# Editing a minibinder against a TIGR01244 family phosphatase

The starting design is a helical minibinder of 88 residues that rests mainly its second and third helices against a TIGR01244 family phosphatase from Gammaproteobacteria.

Starting design: SLAEAAFGEEGKLLSFLIRNAESDDFDPEAKYHNFLLARDRIRELIERASGEEREELRRIARYVKRRRIEIARSGGADDLAEEIERER

Target: MSNKINIFKISNDYSVAEQIFPEDLTEIKAAGFLAVICNRPDHEEFSQPTADAIADKCKKLGILFYHIPVLNMPIEDESIIKQHLIVKKSDGPVLAYCRSGQRSTVIWHAGLGNKLQIFDK

This is the structural model for those sequences.
Amino acid sequence: MSNKINIFKISNDYSVAEQIFPEDLTEIKAAGFLAVICNRPDHEEFSQPTADAIADKCKKLGILFYHIPVLNMPIEDESIIKQHLIVKKSDGPVLAYCRSGQRSTVIWHAGLGNKLQIFDK
Amino acid sequence: SLAEAAFGEEGKLLSFLIRNAESDDFDPEAKYHNFLLARDRIRELIERASGEEREELRRIARYVKRRRIEIARSGGADDLAEEIERER
Repeated sequence: MSNKINIFKISNDYSVAEQIFPEDLTEIKAAGFLAVICNRPDHEEFSQPTADAIADKCKKLGILFYHIPVLNMPIEDESIIKQHLIVKKSDGPVLAYCRSGQRSTVIWHAGLGNKLQIFDK
Repeated sequence: SLAEAAFGEEGKLLSFLIRNAESDDFDPEAKYHNFLLARDRIRELIERASGEEREELRRIARYVKRRRIEIARSGGADDLAEEIERER
């Protein structure tokens, strides 16, 4: 078991992680993930790999890649729907990441129809 | 944590959700989502827990409930806060 990245399994189909790097994707492939979603906008931190750098490595390993950046709350309904559909239609587990995993958790939870119960807005 | 030792991956997820919810990096609504998921996971774990493990989960549940109330009130969602206060 690698202790390089921490993957937090939320459901059979969906797990989250903090920022990943291109070298992590071999382990991610070996763990059985069929798709990766980046929920982080590019250029939040100097040391952050771009979404394209991750996408290039995913392509080489046969992992599907999606970039659905989350900037602020509330998360756009279109982004919530797109994330939900990617997970629902996937033939295997999906890994989503951002800086800490928080945004990737929230967008998934909102897609379960829970977002409308939190605030009157 | 005691939850991680007792419940493996489910305990690890619970600890992660709490850390996310306690972070100052993000919006109060995002924190609320993490605490709400934490509540649901605690409810699942309590059914399997006993002794010291159950007592620890009860402490976490009270903390999560208090934080959800505080976030709801600070966001102006007083009706939601009153609903949370009535949760079992």

On binder helix 2, K12, L13 and F16 cover the target's strand residues F8, I10 and V16, while N20 meets target Q102. Helix 3 runs past target M73, the helix around H109, and the tail residues I118 and F119.

All structures and outcomes here are computed, not measured, and reflect how a structure prediction model rates each variant's interface. Each round edits the parent sequence, meaning the best binder so far.

## Round 1: F to Q at position 16, D to A at position 27

Problem: Binder F16 lies against target F8, V16 and G101, and loop residue D27 touches target M73. How do glutamine and alanine compare?

Solution: The pair ranks far lower, with no reliable placement on the target. Losing aromatic cover over a hydrophobic patch may be responsible, though neither edit is tested alone.

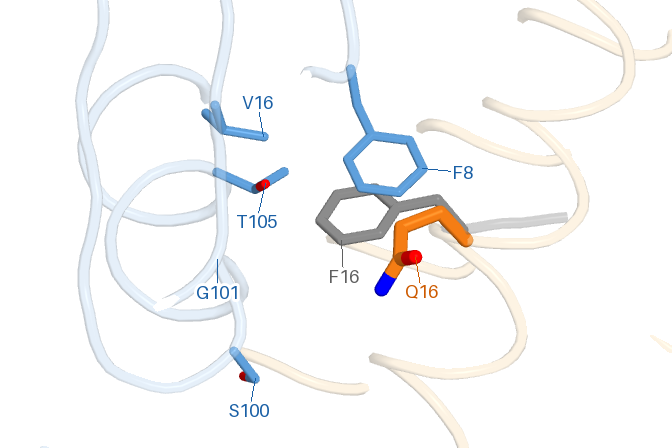
F to Q at position 16 on the parent's pose, with the old side chain gray, the new one orange, and target F8, V16 and G101 blue. Only one of the repeated predictions is pictured each time, with dashes for its possible hydrogen bonds; the text goes by what most predictions agree on, which may be fewer bonds.

## Round 2: K to T at position 12, A to W at position 30

Problem: Binder K12 leans on target F8, and A30 in helix 3 meets target M73. What if the first shrinks and the second grows?

Solution: This is predicted to be damaging, and the binding position becomes uncertain. Threonine may lack lysine's reach, or tryptophan may crowd the interface.

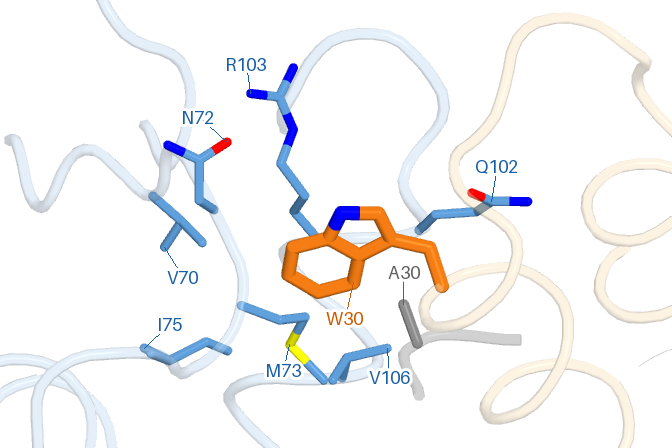
A to W at position 30, near target M73, Q102 and V106.

## Round 3: E to I at position 9, L to I at position 17

Problem: In helix 2, E9 only grazes target I7, as L17 does target T105. Does isoleucine suit these positions?

Solution: The variant ranks far lower and cannot be placed confidently. Such faint contacts do not explain this, although beta-branched side chains can destabilize a helix.

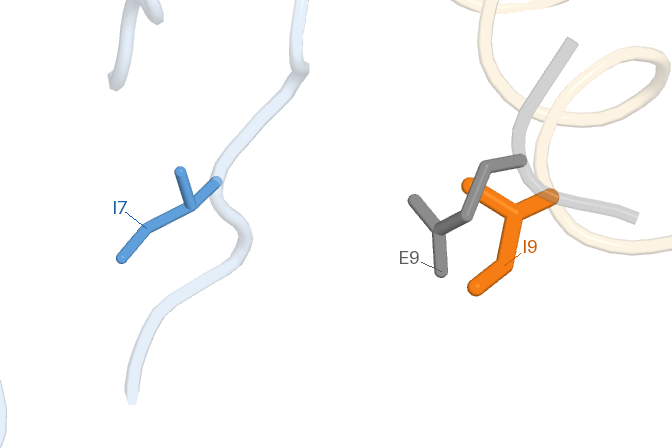
E to I at position 9 on the parent's pose, beside target I7.

## Round 4: F to L at position 16, I to L at position 71

Problem: Binder F16 covers target F8, V16 and G101, while I71 in helix 4 brushes target F119. Can leucine serve at both?

Solution: The edits are predicted to be very damaging, leaving no dependable pose. Position 16 may need phenylalanine's flat shape as well as its hydrophobicity, but the second edit could contribute.

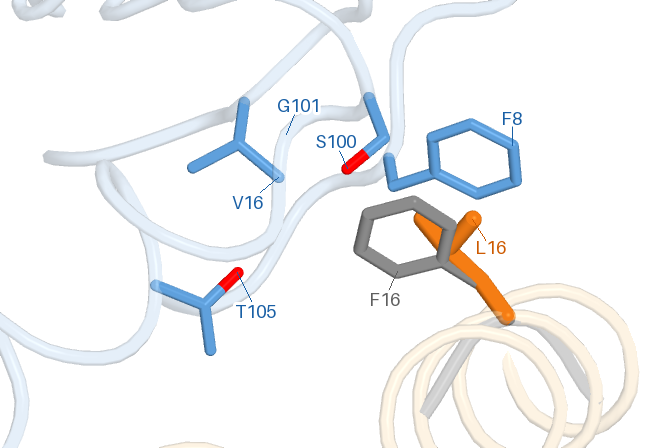
F to L at position 16 on the parent's pose, with target F8, V16 and G101.

## Round 5: N to Y at position 20

Problem: Binder N20 sits against target Q102 and shares a backbone hydrogen bond with it. What does tyrosine do here?

Solution: This edit alone ranks far lower. No clear binding arrangement emerges, suggesting that a large ring cannot replace the compact amide.

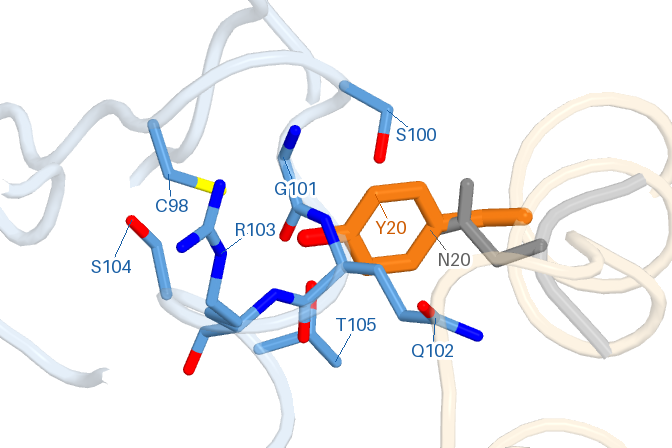
N to Y at position 20 on the parent's pose, near target S100, G101 and Q102.

## Round 6: K to S at position 12, Y to F at position 32

Problem: Binder K12 contacts target F8, and Y32 in helix 3 contacts target I118. What follows from shortening one and removing the other's hydroxyl?

Solution: The design ranks far lower, its placement unresolved. As in round 2, a short residue at 12 may leave target F8 uncovered, though the hydroxyl could also matter.

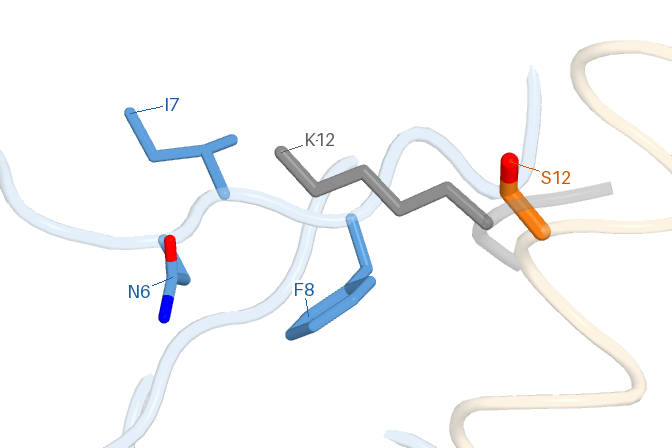
K to S at position 12, beside target N6, I7 and F8.

## Round 7: R to M at position 19, N to K at position 20

Problem: On helix 2, R19 skims target F8 and N20 hydrogen-bonds with target Q102. How do methionine and lysine fare?

Solution: Together they are predicted to be severely damaging, and the modelled complex is unreliable. Lysine, like tyrosine, may be too long for position 20.

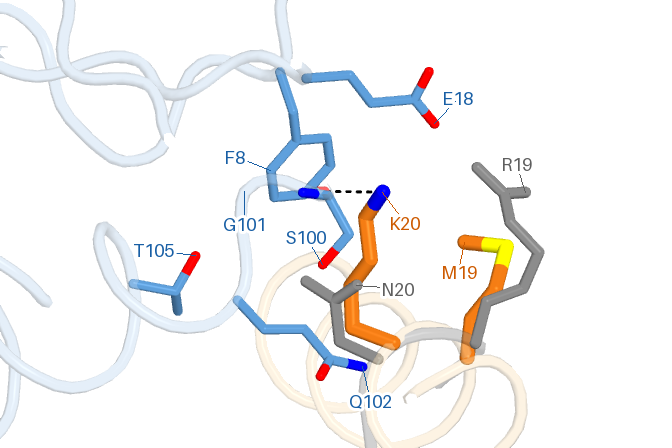
R to M at position 19 and N to K at position 20, with target F8, S100 and Q102.

## Round 8: A to Q at position 30, I to Y at position 71

Problem: Binder A30 touches target M73, and I71 just reaches target F119. What do larger, more polar residues bring?

Solution: The result ranks lower and has no trustworthy pose. Crowding at position 30 is again plausible, but cannot be separated from the tyrosine's effect.

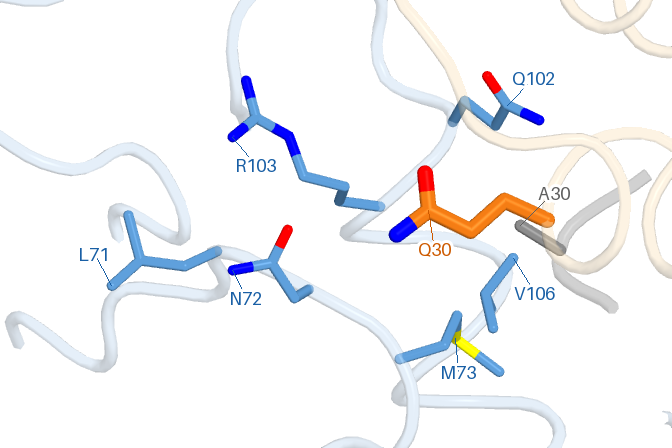
A to Q at position 30, near target M73, Q102 and V106.

## Round 9: K to R at position 31, H to I at position 33

Problem: In helix 3, K31 grazes target Q102, while H33 contacts target V106, A110 and I118 and hydrogen-bonds to H109. How do arginine and isoleucine compare?

Solution: The pair ranks higher and becomes the parent sequence. Binder I33 gives up the hydrogen bond and nestles against target V106, H109 and I118, while R31 stays peripheral. This largely nonpolar patch may prefer a hydrophobic partner, although neither edit can be credited alone.

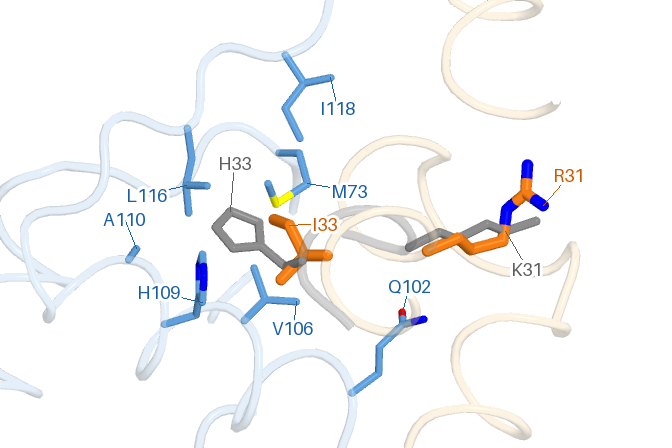
K to R at position 31 and H to I at position 33, with target Q102, V106, H109 and I118.

## Round 10: E to D at position 29, G to E at position 75

Problem: Binder E29 in helix 3 touches target M73, I118 and F119, and now hydrogen-bonds to the I118 backbone. G75 in helix 4 scarcely meets target F119. What happens when one acid is shortened and another added?

Solution: The combination is predicted to be highly advantageous, and both edits carry forward. D29 lies against target Q117 and I118 and hydrogen-bonds to the backbones of both I118 and F119. E75 rests on target F119, while I33 loses contact with target V106. The shorter acid and the added side chain may together hold the target's tail more snugly.

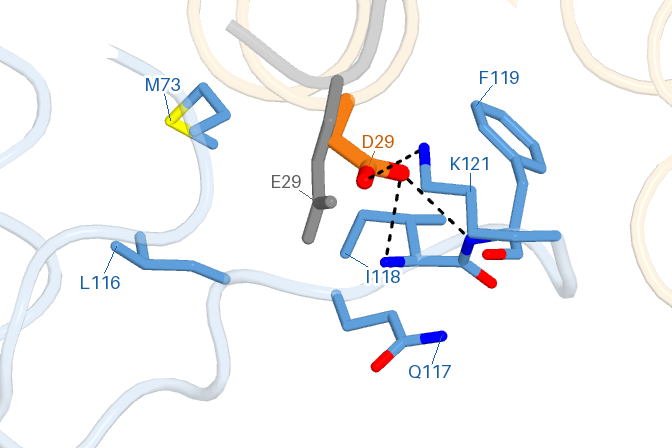
E to D at position 29, with target Q117, I118 and F119.

## Round 11: D to F at position 29, A to L at position 77

Problem: Binder D29 bonds to the target tail's backbone, and loop residue A77 touches target F119. How does the tail receive larger hydrophobic groups?

Solution: The variant ranks far lower, without a convincing pose. Phenylalanine cannot make aspartate's hydrogen bonds, which probably contributes.

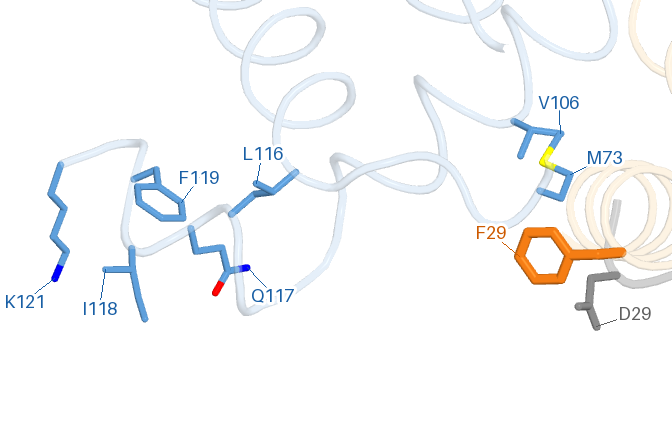
D to F at position 29, near target Q117, I118 and F119.

## Round 12: A to M at position 30

Problem: Binder A30 now only brushes target M73, Q102 and V106. What if methionine extends toward them?

Solution: The edit is predicted to be damaging. M30 does press against all three, so added contact does not explain the ranking. The bulk may disturb the fit nearby.

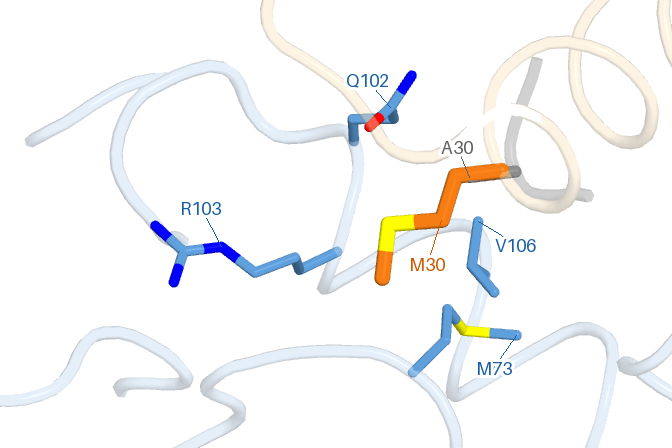
A to M at position 30, among target M73, Q102 and V106.

## Round 13: N to H at position 20, D to W at position 29

Problem: Binder N20 meets target Q102, and D29 holds the target's tail from Q117 to F119. Do rings suit these sites?

Solution: This design ranks far lower, and its orientation is uncertain. Both edits replace compact polar groups with bulkier ones, so either could upset the fit.

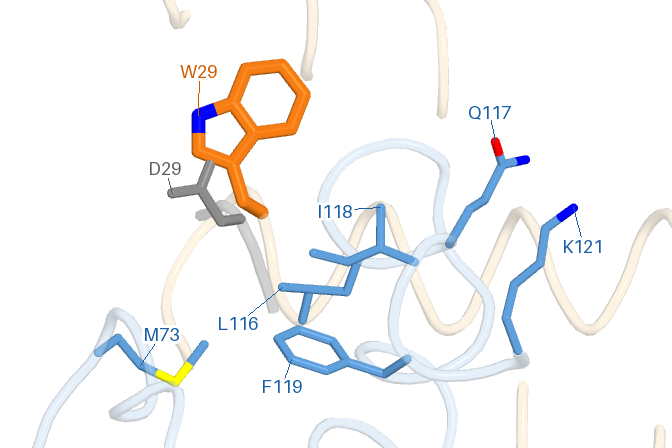
D to W at position 29, beside target Q117, I118 and F119.

## Round 14: A to W at position 30, I to M at position 33

Problem: Binder A30 lightly touches target M73, Q102 and V106, while I33 contacts target H109, L116 and I118. What do a broad ring and a flexible chain change?

Solution: They are predicted to be very damaging, with no settled pose. Bulk at 30 remains a suspect, and methionine may fit less well than branched isoleucine.

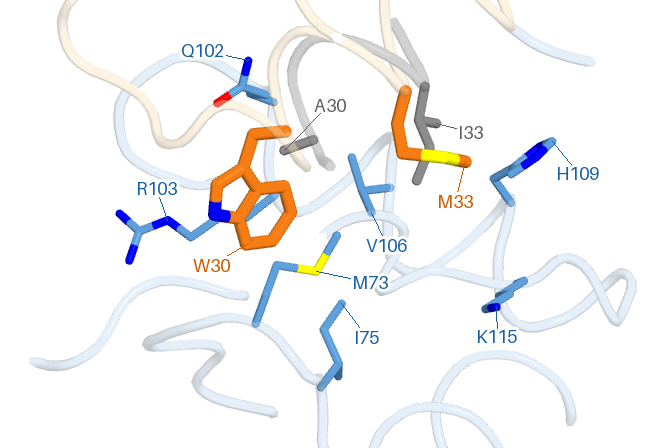
A to W at position 30 and I to M at position 33, with target M73, V106 and H109.

## Round 15: N to M at position 34

Problem: Binder N34 in helix 3 makes only glancing contact with target Q102, T105 and V106. How does methionine fare?

Solution: It ranks higher and joins the parent sequence. M34 settles against target Q102 and T105, and binder N20 gains a hydrogen bond to target S100. The longer, nonpolar chain probably fills spare room along the target helix.

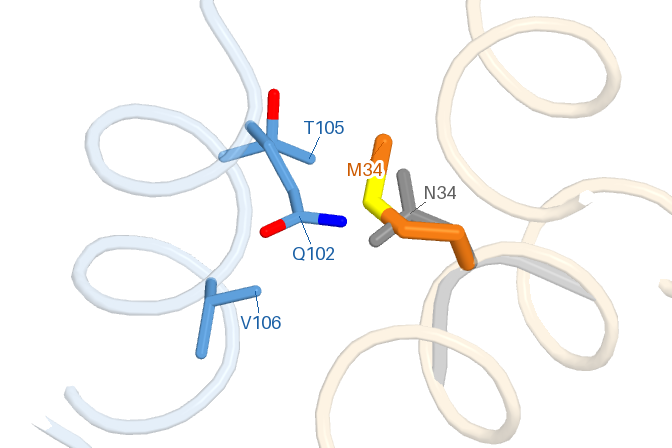
N to M at position 34, with target Q102, T105 and V106.

## Round 16: F to W at position 16, P to I at position 28

Problem: Binder F16 still covers target F8, V16 and G101, and P28 at the start of helix 3 touches target F119. What comes of enlarging both?

Solution: The pair ranks far lower, and its contacts cannot be read with confidence. Tryptophan may overfill the site, or losing proline may alter the start of the helix.

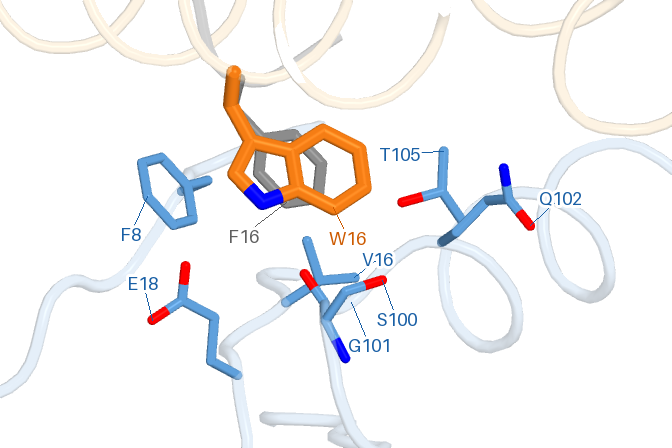
F to W at position 16 on the parent's pose, near target F8, V16 and G101.

## What this target wants

The best design comes from round 15 and ranks far higher than the start, with a confidently predicted interface. It carries the new residues D29, R31, I33, M34 and E75.

Final design: SLAEAAFGEEGKLLSFLIRNAESDDFDPDARYIMFLLARDRIRELIERASGEEREELRRIARYVKRRRIEIARSEGADDLAEEIERER

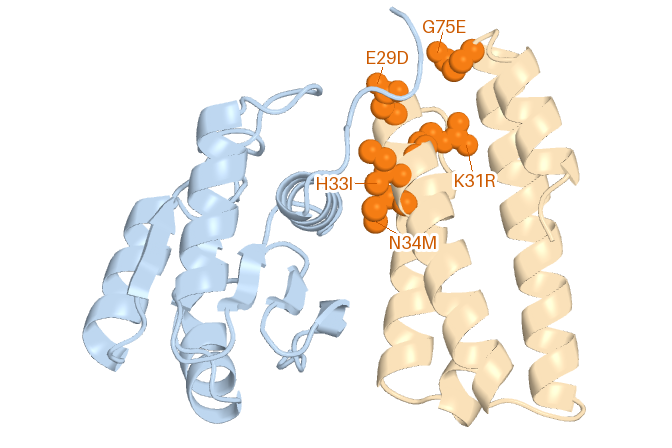
The final complex, with the target pale blue, the binder pale orange and the changed side chains as orange spheres.

The predictions favor a binder that surrounds the target's tail. A short acid at position 29 bonds to the backbone of target I118 and F119 and, like binder D27, forms a salt bridge with target K121. Binder P28, Y32, I71, E75 and A77 gather around target F119.

They also favor hydrophobic side chains on helix 3, with I33 against target H109, L116 and I118, and M34 against target Q102 and T105. Of the retained edits, only M34 is tested alone. On helix 2, they favor keeping K12 and F16 over target F8, and the small amide of N20 beside target S100 and Q102. Binder L13 and R41 hold target I10 but are never varied.

The clearest things to avoid, by these predictions, are larger residues at positions 20 and 30. Paired edits also argue, less directly, against replacing F16, shortening K12 or putting an aromatic ring at position 29.